The target is an HTH cro/C1-type domain-containing protein from Aerococcaceae, and the sequence used here may be just one domain of it.

Target sequence: MSVVSRLRKYKGMTQTDMANHLGISLQAYWKKEKGLTPFSDREKVVVRNFFNDEFPGITIDDIFFNDKVPKVEYINSD

Starting nanobody sequence: QVQLVESGGGLVQAGGSLRLSCAASGRTLDGYVVGWFRQAPGKEREFVAAIVWIVGRTYYADSVKGRFTISRDNAKNTVYLQMNSLKPEDTAVYYCAARDWKFGRLTVETADYWGQGTQVTVSS

Computed backbone of the complex, before any changes:
């Protein structure tokens, strides 16, 4: 489950509520929340600002880049 | 109200590993910073590690960095402390604690909820 989904559910919001807040269709929002398409930079800022009241000091990195860049070095075990 | 229950403590040889669990009940931990503190006999309770639940950001005391890993399981409403390369100086009662993120840092003085503690003893 994505950080955006957890934040949305924590505030008791539906996906429709978030889509309306961002000014996009429900289908577009659903795809973004599922990670099928990316949030735009503007959308990331709107989301971060929306949740800052509940989570003071939350950053775009906390919400959208909470995982480190995957390491590509090894798939092999020794 | 949040109730925290630690488990997984015990006796282990130096160099060994142990995993502590802290199960939360009453509420989900989404709005909380959750962490571990420890208190050795005759010493003050000290910070070990914390996780900001909803985003997964972690913090560690310098003395445990690289050896201990904090993690969480949302489905089980549980925080874990994986302790590797244990040393005799890690011997302590380990406490789980939680604080609402809105109000700032989780410290010994600011924690809203505490568990009962679980003993970890590291023999040489």
């Amino acid at each position: 489950m994505s950080v955006v989904s957890r934040l949305r559910k924590y505030k008791g919001m539906t996906q429709t509520d978030m889509a309306n807040h961002l000014g996009i269709s429900l289908q577009a929002y659903w795809k973004k929340e599922k990670g099928l398409t990316p949030f735009s930079d503007r959308e990331k800022v709107v989301v971060r600002n929306f949740f800052n009241d509940e989570f003071p000091g939350i950053t775009i990195d906390d919400i959208f880049f909470n995982d480190k860049v995957p390491k590509v070095e090894y798939i092999n075990s020794d | 109200q949040v109730q925290l229950v630690e488990s997984g403590g015990g006796l282990v040889q130096a160099g060994g590993s142990l995993r502590l669990s802290c199960a939360a009940s009453g509420r989900t931990l989404d709005g909380y910073v959750v962490g571990w503190f420890r208190q050795a006999p005759g010493k003050e309770r000290e910070f070990v590690a914390a996780i900001v639940w909803i985003v997964g950001r972690t913090y560690y005391a310098d003395s445990v960095k690289g050896r201990f890993t904090i993690s969480r399981d949302n489905a089980k409403n549980t925080v874990y402390l994986q302790m590797n390369s244990l040393k005799p100086e890690d011997t302590a009662v380990y406490y789980c604690a939680a604080r609402d993120w809105k109000f700032g840092r989780l410290t010994v003085e600011t924690a809203d909820y505490w568990g009962q503690g679980t003993q970890v003893t590291v023999s040489s």

The site on the target combines helix residues Val3, Arg6, Leu7, Tyr10, Asp53, Glu54 and Asp62 with loop residues Phe55, Pro56, Gly57, Ile58, Thr59 and Asn66, offering both hydrophobic and charged side chains. The nanobody, our binder, meets it with all three CDR loops. Residues are numbered sequentially along each chain, not by an antibody scheme.

However plausible they look, the structures and binding effects described here are all computed, and none has been measured. Each mutant is made from the working design, the best one so far, and compared with it.

## Mutant 1: Gly31Val

Binder Gly31 in CDR1 only grazes target Tyr10 and Phe55. What happens when Gly31Val gives it a side chain?

The predicted effect is neutral, so glycine stays. Valine does rest against both rings, but the pose shifts and binder Ile54 loses target Tyr10. One contact may simply be traded for another.

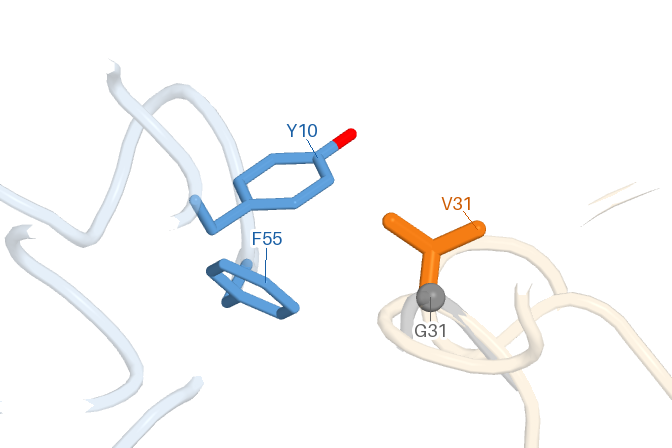
Gly31Val beside target Tyr10 and Phe55, with the old side chain gray, the new one orange and target residues blue. Each close-up shows one of several predicted models, with close polar atoms joined by dashes; the discussion ignores those that don't recur across predictions.

## Mutant 2: Gly31Ala + Val55Lys

Binder Val55 in CDR2 lies against target Ile58 and Asp62. How does lysine fare there, together with alanine in place of Gly31 at the edge of target Tyr10 and Phe55?

The calculation disfavors the pair and finds no reliable binding arrangement. Lysine may suit the hydrophobic Ile58 poorly, though neither substitution is tested alone.

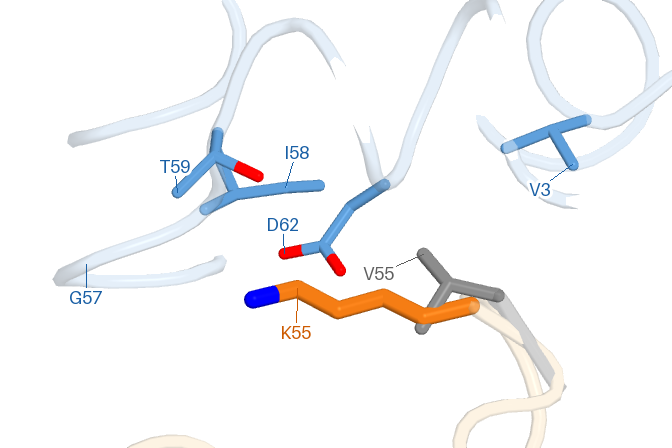
Val55Lys overlaid on the earlier pose, near target Val3, Ile58 and Asp62.

## Mutant 3: Val55Arg

Binder Val55 touches an acid, target Asp62, as well as the nonpolar Ile58. What does Val55Arg do on its own?

Its predicted effect is negative, and the binder can no longer be placed with confidence. A nearby acid does not guarantee a useful salt bridge, and this spot probably prefers compact hydrophobic packing.

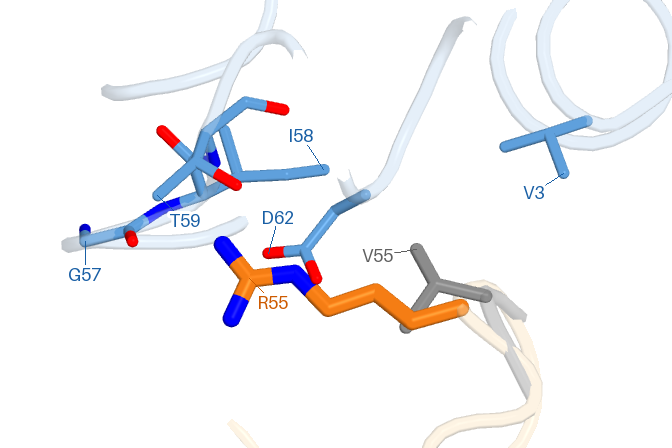
Val55Arg overlaid on the earlier pose, near target Val3, Ile58 and Asp62.

## Mutant 4: Lys102Gln

In CDR3, binder Lys102 leans on target Pro56. How does the shorter, uncharged glutamine compare?

Lys102Gln is disfavored, with no dependable pose to inspect. Lysine's long carbon chain may matter against the proline, or its charge may complement nearby target Asp53 and Glu54.

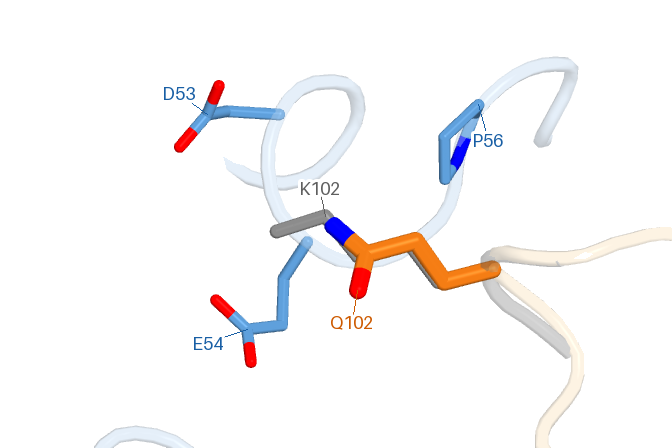
Lys102Gln overlaid on the earlier pose, with target Asp53, Glu54 and Pro56.

## Mutant 5: Ile54Trp + Val55Lys

Binder Ile54 in CDR2 nestles among target Arg6, Leu7, Tyr10 and Phe55, and its backbone hydrogen-bonds to Arg6. What if it becomes tryptophan while lysine replaces Val55 beside target Ile58 and Asp62?

The predicted effect is negative, and no convincing complex emerges. Tryptophan may be too bulky, but the lysine, already part of a disfavored pair, could also be responsible.

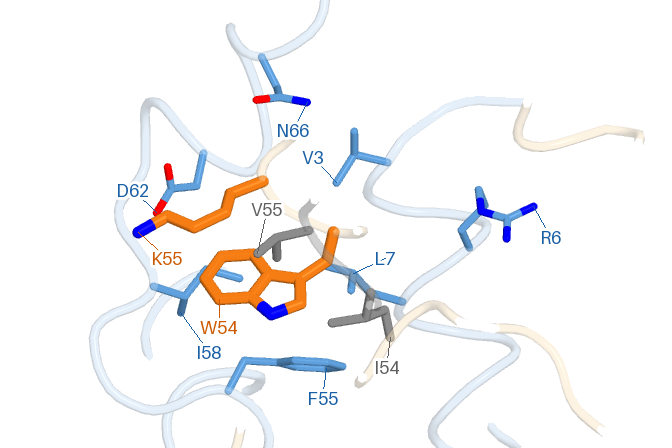
Ile54Trp + Val55Lys among target Arg6, Leu7, Phe55, Ile58 and Asp62.

## Mutant 6: Ile54Gly

Ile54Gly removes the binder side chain that meets target Arg6, Leu7, Tyr10 and Phe55, leaving a more flexible backbone. How does the interface respond?

The calculation disfavors glycine and leaves the pose uncertain. The backbone could in principle still form its hydrogen bond, so lost hydrophobic packing is a likely cause.

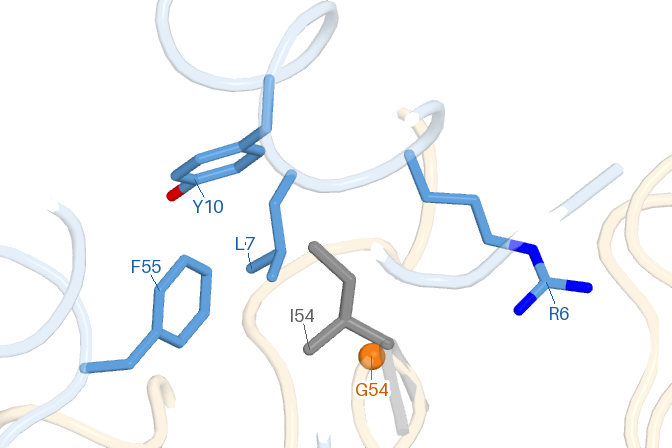
Ile54Gly overlaid on the earlier pose, with target Arg6, Leu7, Tyr10 and Phe55.

## Mutant 7: Trp53Phe + Phe103Asp

Neither binder Trp53 in CDR2 nor Phe103 in CDR3 touches the target consistently. What follows from a smaller ring at the first and an acid at the second?

The predicted effect is positive, and this mutant becomes the working design. The new residues make no steady contact either, but the pose shifts. Binder Asp30 forms a salt bridge with target Arg6, binder Asn74 packs against that arginine, and binder Lys102 pairs with target Glu54.

Target Arg6 also loses its hydrogen bond to binder Ile54 and its closeness to the like-charged binder Arg72. Better charge pairing may explain the gain, though neither substitution can be credited alone.

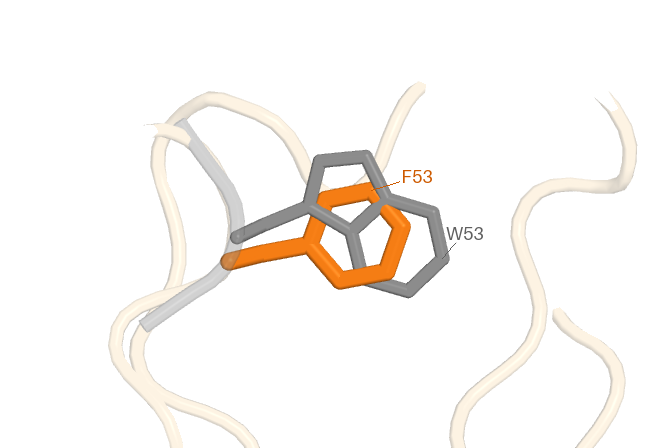
Trp53Phe, with no target residue near enough to draw.

## Mutant 8: Ile54Val

Binder Ile54 still contacts target Arg6, Leu7, Tyr10 and Phe55. What does trimming one carbon with Ile54Val do?

Valine is favored by the calculation and carried forward. In a shifted pose it touches only Arg6 and Leu7. Binder Arg27 gains a hydrogen bond to target Tyr10, while binder Lys102 loses its salt bridge. Unlike glycine, valine keeps a branched hydrophobic group, which may preserve enough packing as the loops resettle.

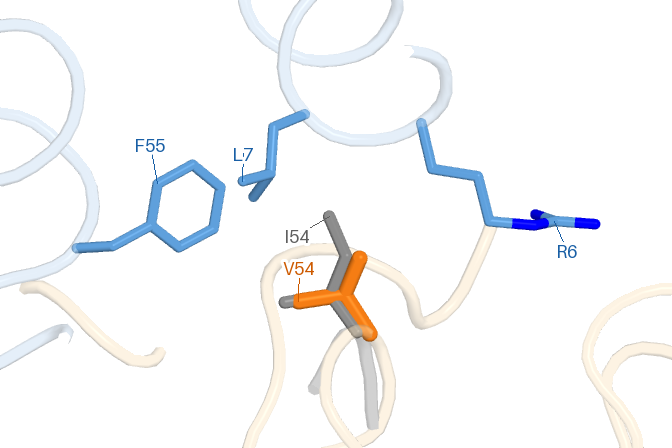
Ile54Val in the new pose, with target Arg6, Leu7 and Phe55.

## Mutant 9: Val52Ser

Binder Val52 in CDR2 has no lasting contact with the target. Does a small, polar serine there make any difference?

The predicted effect is positive, so Val52Ser joins the working design. Serine has no steady target partner either, but binder Val55 regains packing with target Ile58, and binder Arg57 hydrogen-bonds to the backbone of target Gly57. The benefit is probably indirect, through the way CDR2 sits.

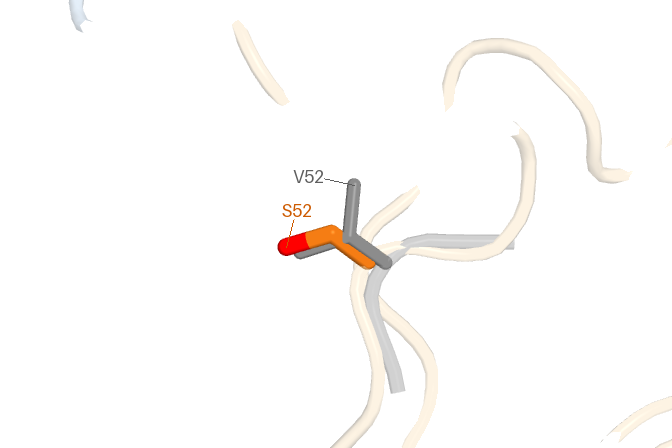
Val52Ser, with no target residue close enough to show.

## Mutant 10: Arg57Lys + Thr58Phe

In CDR2, binder Arg57 holds the backbone of target Gly57 and forms a salt bridge with Asp62, while binder Thr58 just brushes target Lys71 and Glu73. How do lysine and phenylalanine serve in their places?

The pair is strongly disfavored, and no trustworthy pose results. Lysine keeps the charge but lacks arginine's broad hydrogen-bonding group, so it may not reach both partners. The added ring could also interfere.

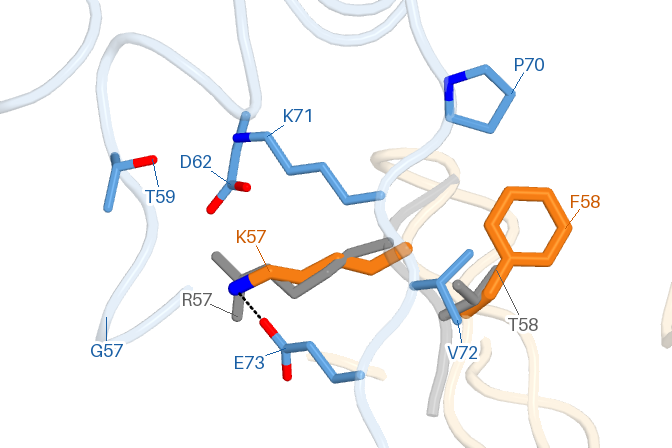
Arg57Lys + Thr58Phe near target Gly57, Asp62, Lys71 and Glu73.

## Mutant 11: Arg105Glu

Binder Arg105 in CDR3 has no regular partner on the target. What comes of reversing its charge?

The prediction is essentially unchanged, and the working design keeps arginine. Glutamate makes no persistent contact either, which suggests that charge here matters little.

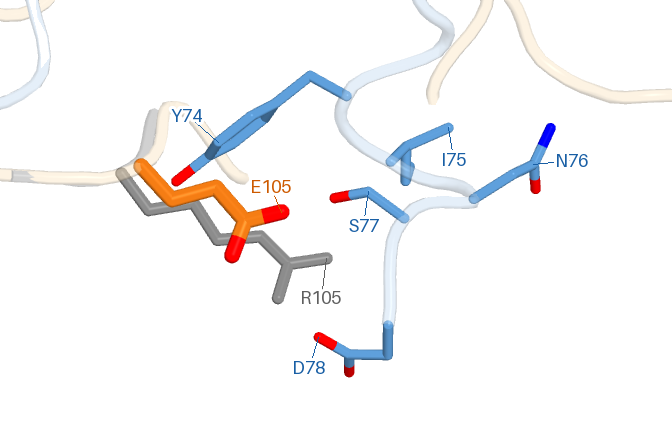
Arg105Glu with the target's end segment, Tyr74 through Asp78.

## Mutant 12: Val54Phe

In the current working design, binder Val54 sits against target Leu7 and Phe55. How does an aromatic ring fare beside these hydrophobic neighbors?

The predicted effect is strongly negative, with the binder's placement unresolved. Alongside the glycine result, this suggests a size window, in which valine and isoleucine fit but a rigid ring does not.

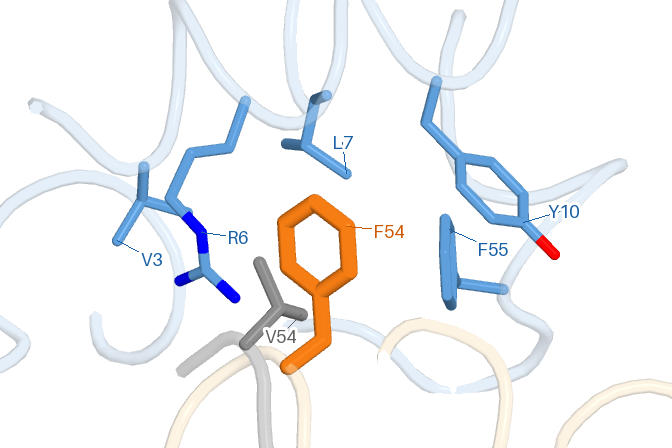
Val54Phe among target Val3, Arg6, Leu7, Tyr10 and Phe55.

## Mutant 13: Lys102Asn

Binder Lys102 now lies along target Glu54 and Pro56, without a salt bridge. What happens with asparagine instead?

The calculation strongly disfavors Lys102Asn and yields no reliable complex. Like glutamine, asparagine gives up both reach and positive charge, so either loss could be the cause.

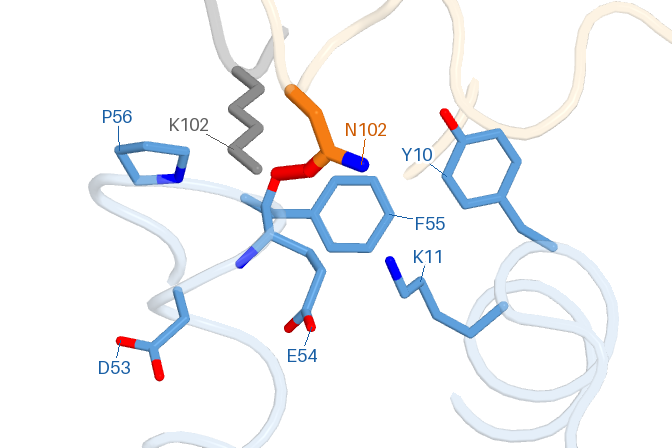
Lys102Asn near target Asp53, Glu54, Phe55 and Pro56.

## Mutant 14: Gly31Phe

Binder Gly31 still only skims target Tyr10 and Phe55. What does Gly31Phe do by adding a third ring?

It is strongly disfavored, and the model settles on no clear pose. Since valine is tolerated in the starting design, there may be room for a modest side chain but not for phenylalanine.

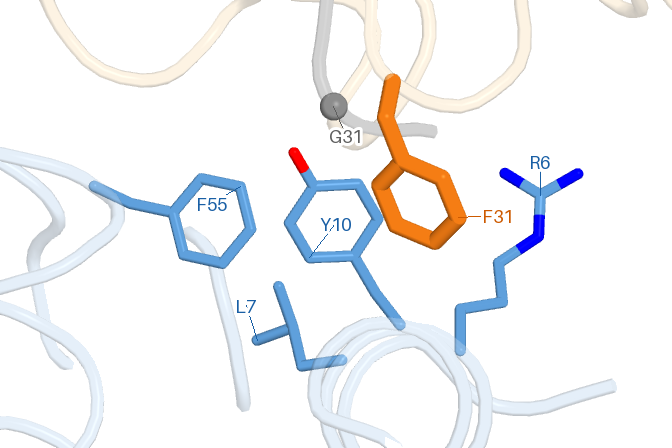
Gly31Phe near target Arg6, Leu7, Tyr10 and Phe55.

## Mutant 15: Val54Ile + Asp100Asn + Val108Pro

Binder Val54 contacts target Leu7 and Phe55. In CDR3, Asp100 scarcely reaches target Tyr10, and binder Val108 has no stable contact. What results from restoring isoleucine, neutralizing the acid and introducing proline?

The predicted effect is positive, and all three enter the working design. The pose shifts, and Ile54 again spans target Arg6, Leu7, Tyr10 and Phe55, while neither new CDR3 residue makes steady contact. Binder Val55 gains target Val3. Binder Asp30 gives up its salt bridge and rests on target Tyr10, which binder Thr28 leaves.

Fuller hydrophobic packing may help, but valine is favored over isoleucine in the earlier single substitution, so isoleucine cannot be given the credit.

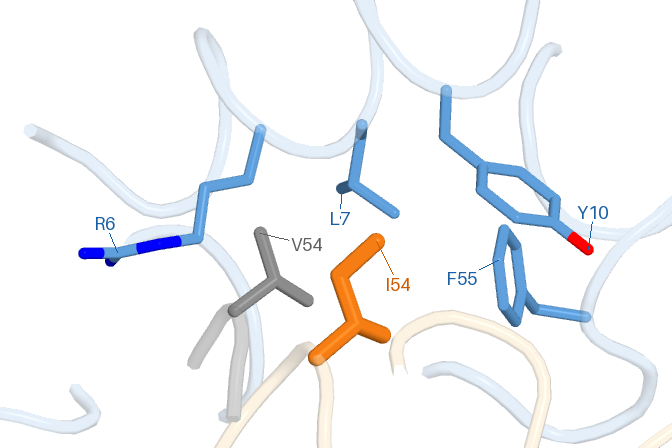
Val54Ile with target Arg6, Leu7, Tyr10 and Phe55.

## Mutant 16: Ile54Asp + Gly56Phe

Binder Ile54 touches the positive target Arg6 along with Leu7, Tyr10 and Phe55, whereas binder Gly56 in CDR2 has no consistent contact. How do aspartate and phenylalanine do here?

The calculation strongly disfavors them, giving no credible pose. Burying a charge among hydrophobic residues probably costs more than pairing with Arg6 could repay. Replacing glycine may also strain the loop.

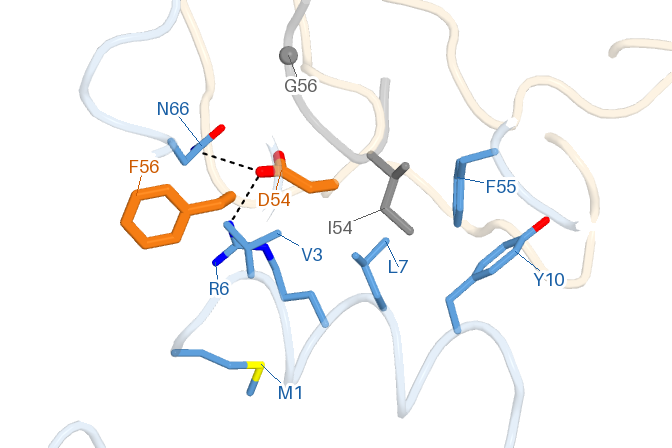
Ile54Asp + Gly56Phe near target Val3, Arg6, Leu7, Tyr10 and Phe55.

## Mutant 17: Thr58Val

Binder Thr58 now has no steady hold on the target. What if Thr58Val swaps its hydroxyl for a methyl group?

The predicted effect is about neutral, and threonine stays. In a shifted pose, valine packs against target Val72 and forms a backbone-to-backbone hydrogen bond with Glu73. Binder Phe47 and Tyr59 both reach target Ile75, and Tyr59 also meets Glu73. These contacts do not explain the lack of gain, a reminder that a larger interface need not be favored.

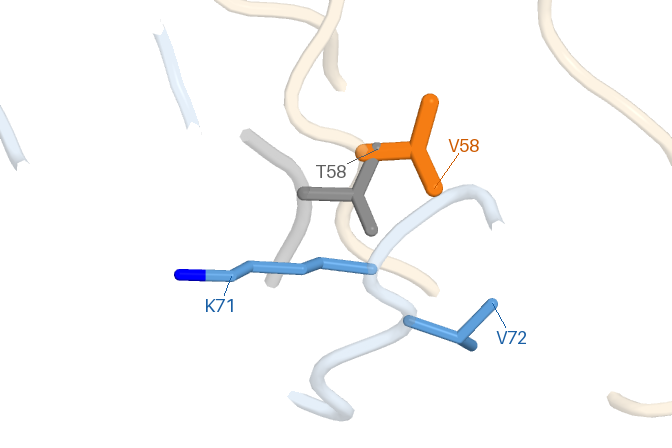
Thr58Val beside target Lys71 and Val72.

## Mutant 18: Gly31Phe

The working design has changed since Gly31Phe was tried, although binder Gly31 remains at the fringe of target Tyr10 and Phe55. How does the substitution fare in this setting?

The predicted effect is again strongly negative, with no well-defined pose. The same result in two backgrounds supports the inference that space here is limited.

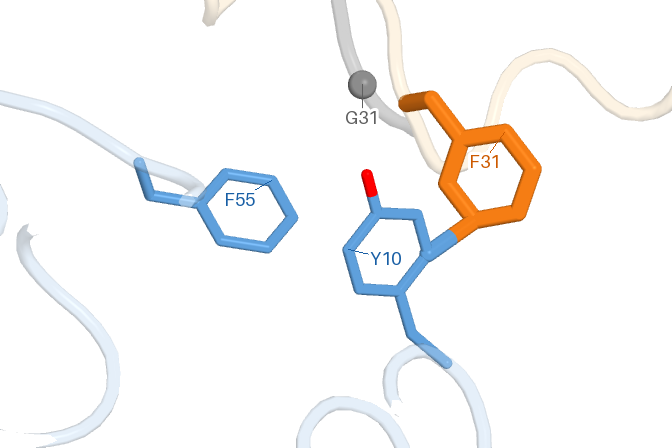
Gly31Phe beside target Tyr10 and Phe55.

## What the target asks of a binder

The best design overall is mutant 15, which the calculation strongly favors over the start and models with a confident interface. It carries Val52Ser + Trp53Phe + Asp100Asn + Phe103Asp + Val108Pro, with position 54 back at isoleucine.

Final sequence: QVQLVESGGGLVQAGGSLRLSCAASGRTLDGYVVGWFRQAPGKEREFVAAISFIVGRTYYADSVKGRFTISRDNAKNTVYLQMNSLKPEDTAVYYCAARNWKDGRLTPETADYWGQGTQVTVSS

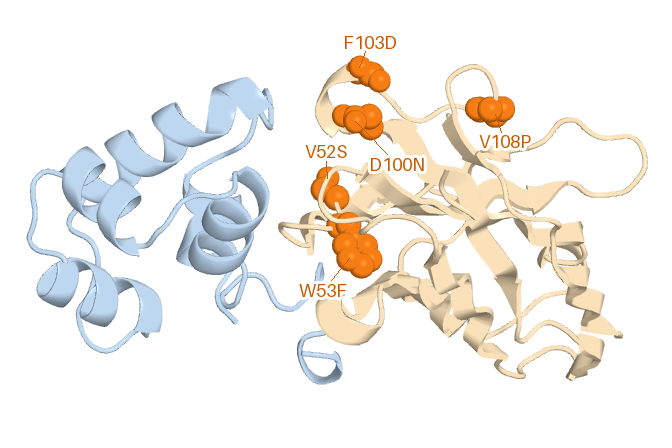
The final complex, with the target pale blue, the binder pale orange and side chains that differ from the start as orange spheres.

None of the five new residues touches the target steadily, so the predicted gain seems to come from how the loops present existing side chains.

At the center, the predictions favor a medium-sized, branched hydrophobic residue at binder position 54. Valine serves, and the final isoleucine meets target Arg6, Leu7, Tyr10 and Phe55. Beside it they favor Val55, against target Val3, Ile58 and Asp62. Binder Trp101, never varied, covers target Phe55 and Ile58 and hydrogen-bonds to the backbone of Pro56.

Around this core, the favored design keeps two long, positive side chains: binder Arg57 for target Asp62 and the Gly57 backbone, and binder Lys102 for target Pro56. Binder Asp30 rests on target Tyr10, and framework Asn74 hydrogen-bonds to target Arg6, although the like-charged binder Arg72 is again close by.

The predictions argue against glycine or phenylalanine at binder position 54, phenylalanine at 31, arginine at 55 and shorter neutral amides at 102. Tryptophan or aspartate at 54 and lysine at 55 or 57 are also suspect, though tested only in combinations. Overall, they favor a snug hydrophobic center with its charged flanks preserved, tuned through neighboring loop residues.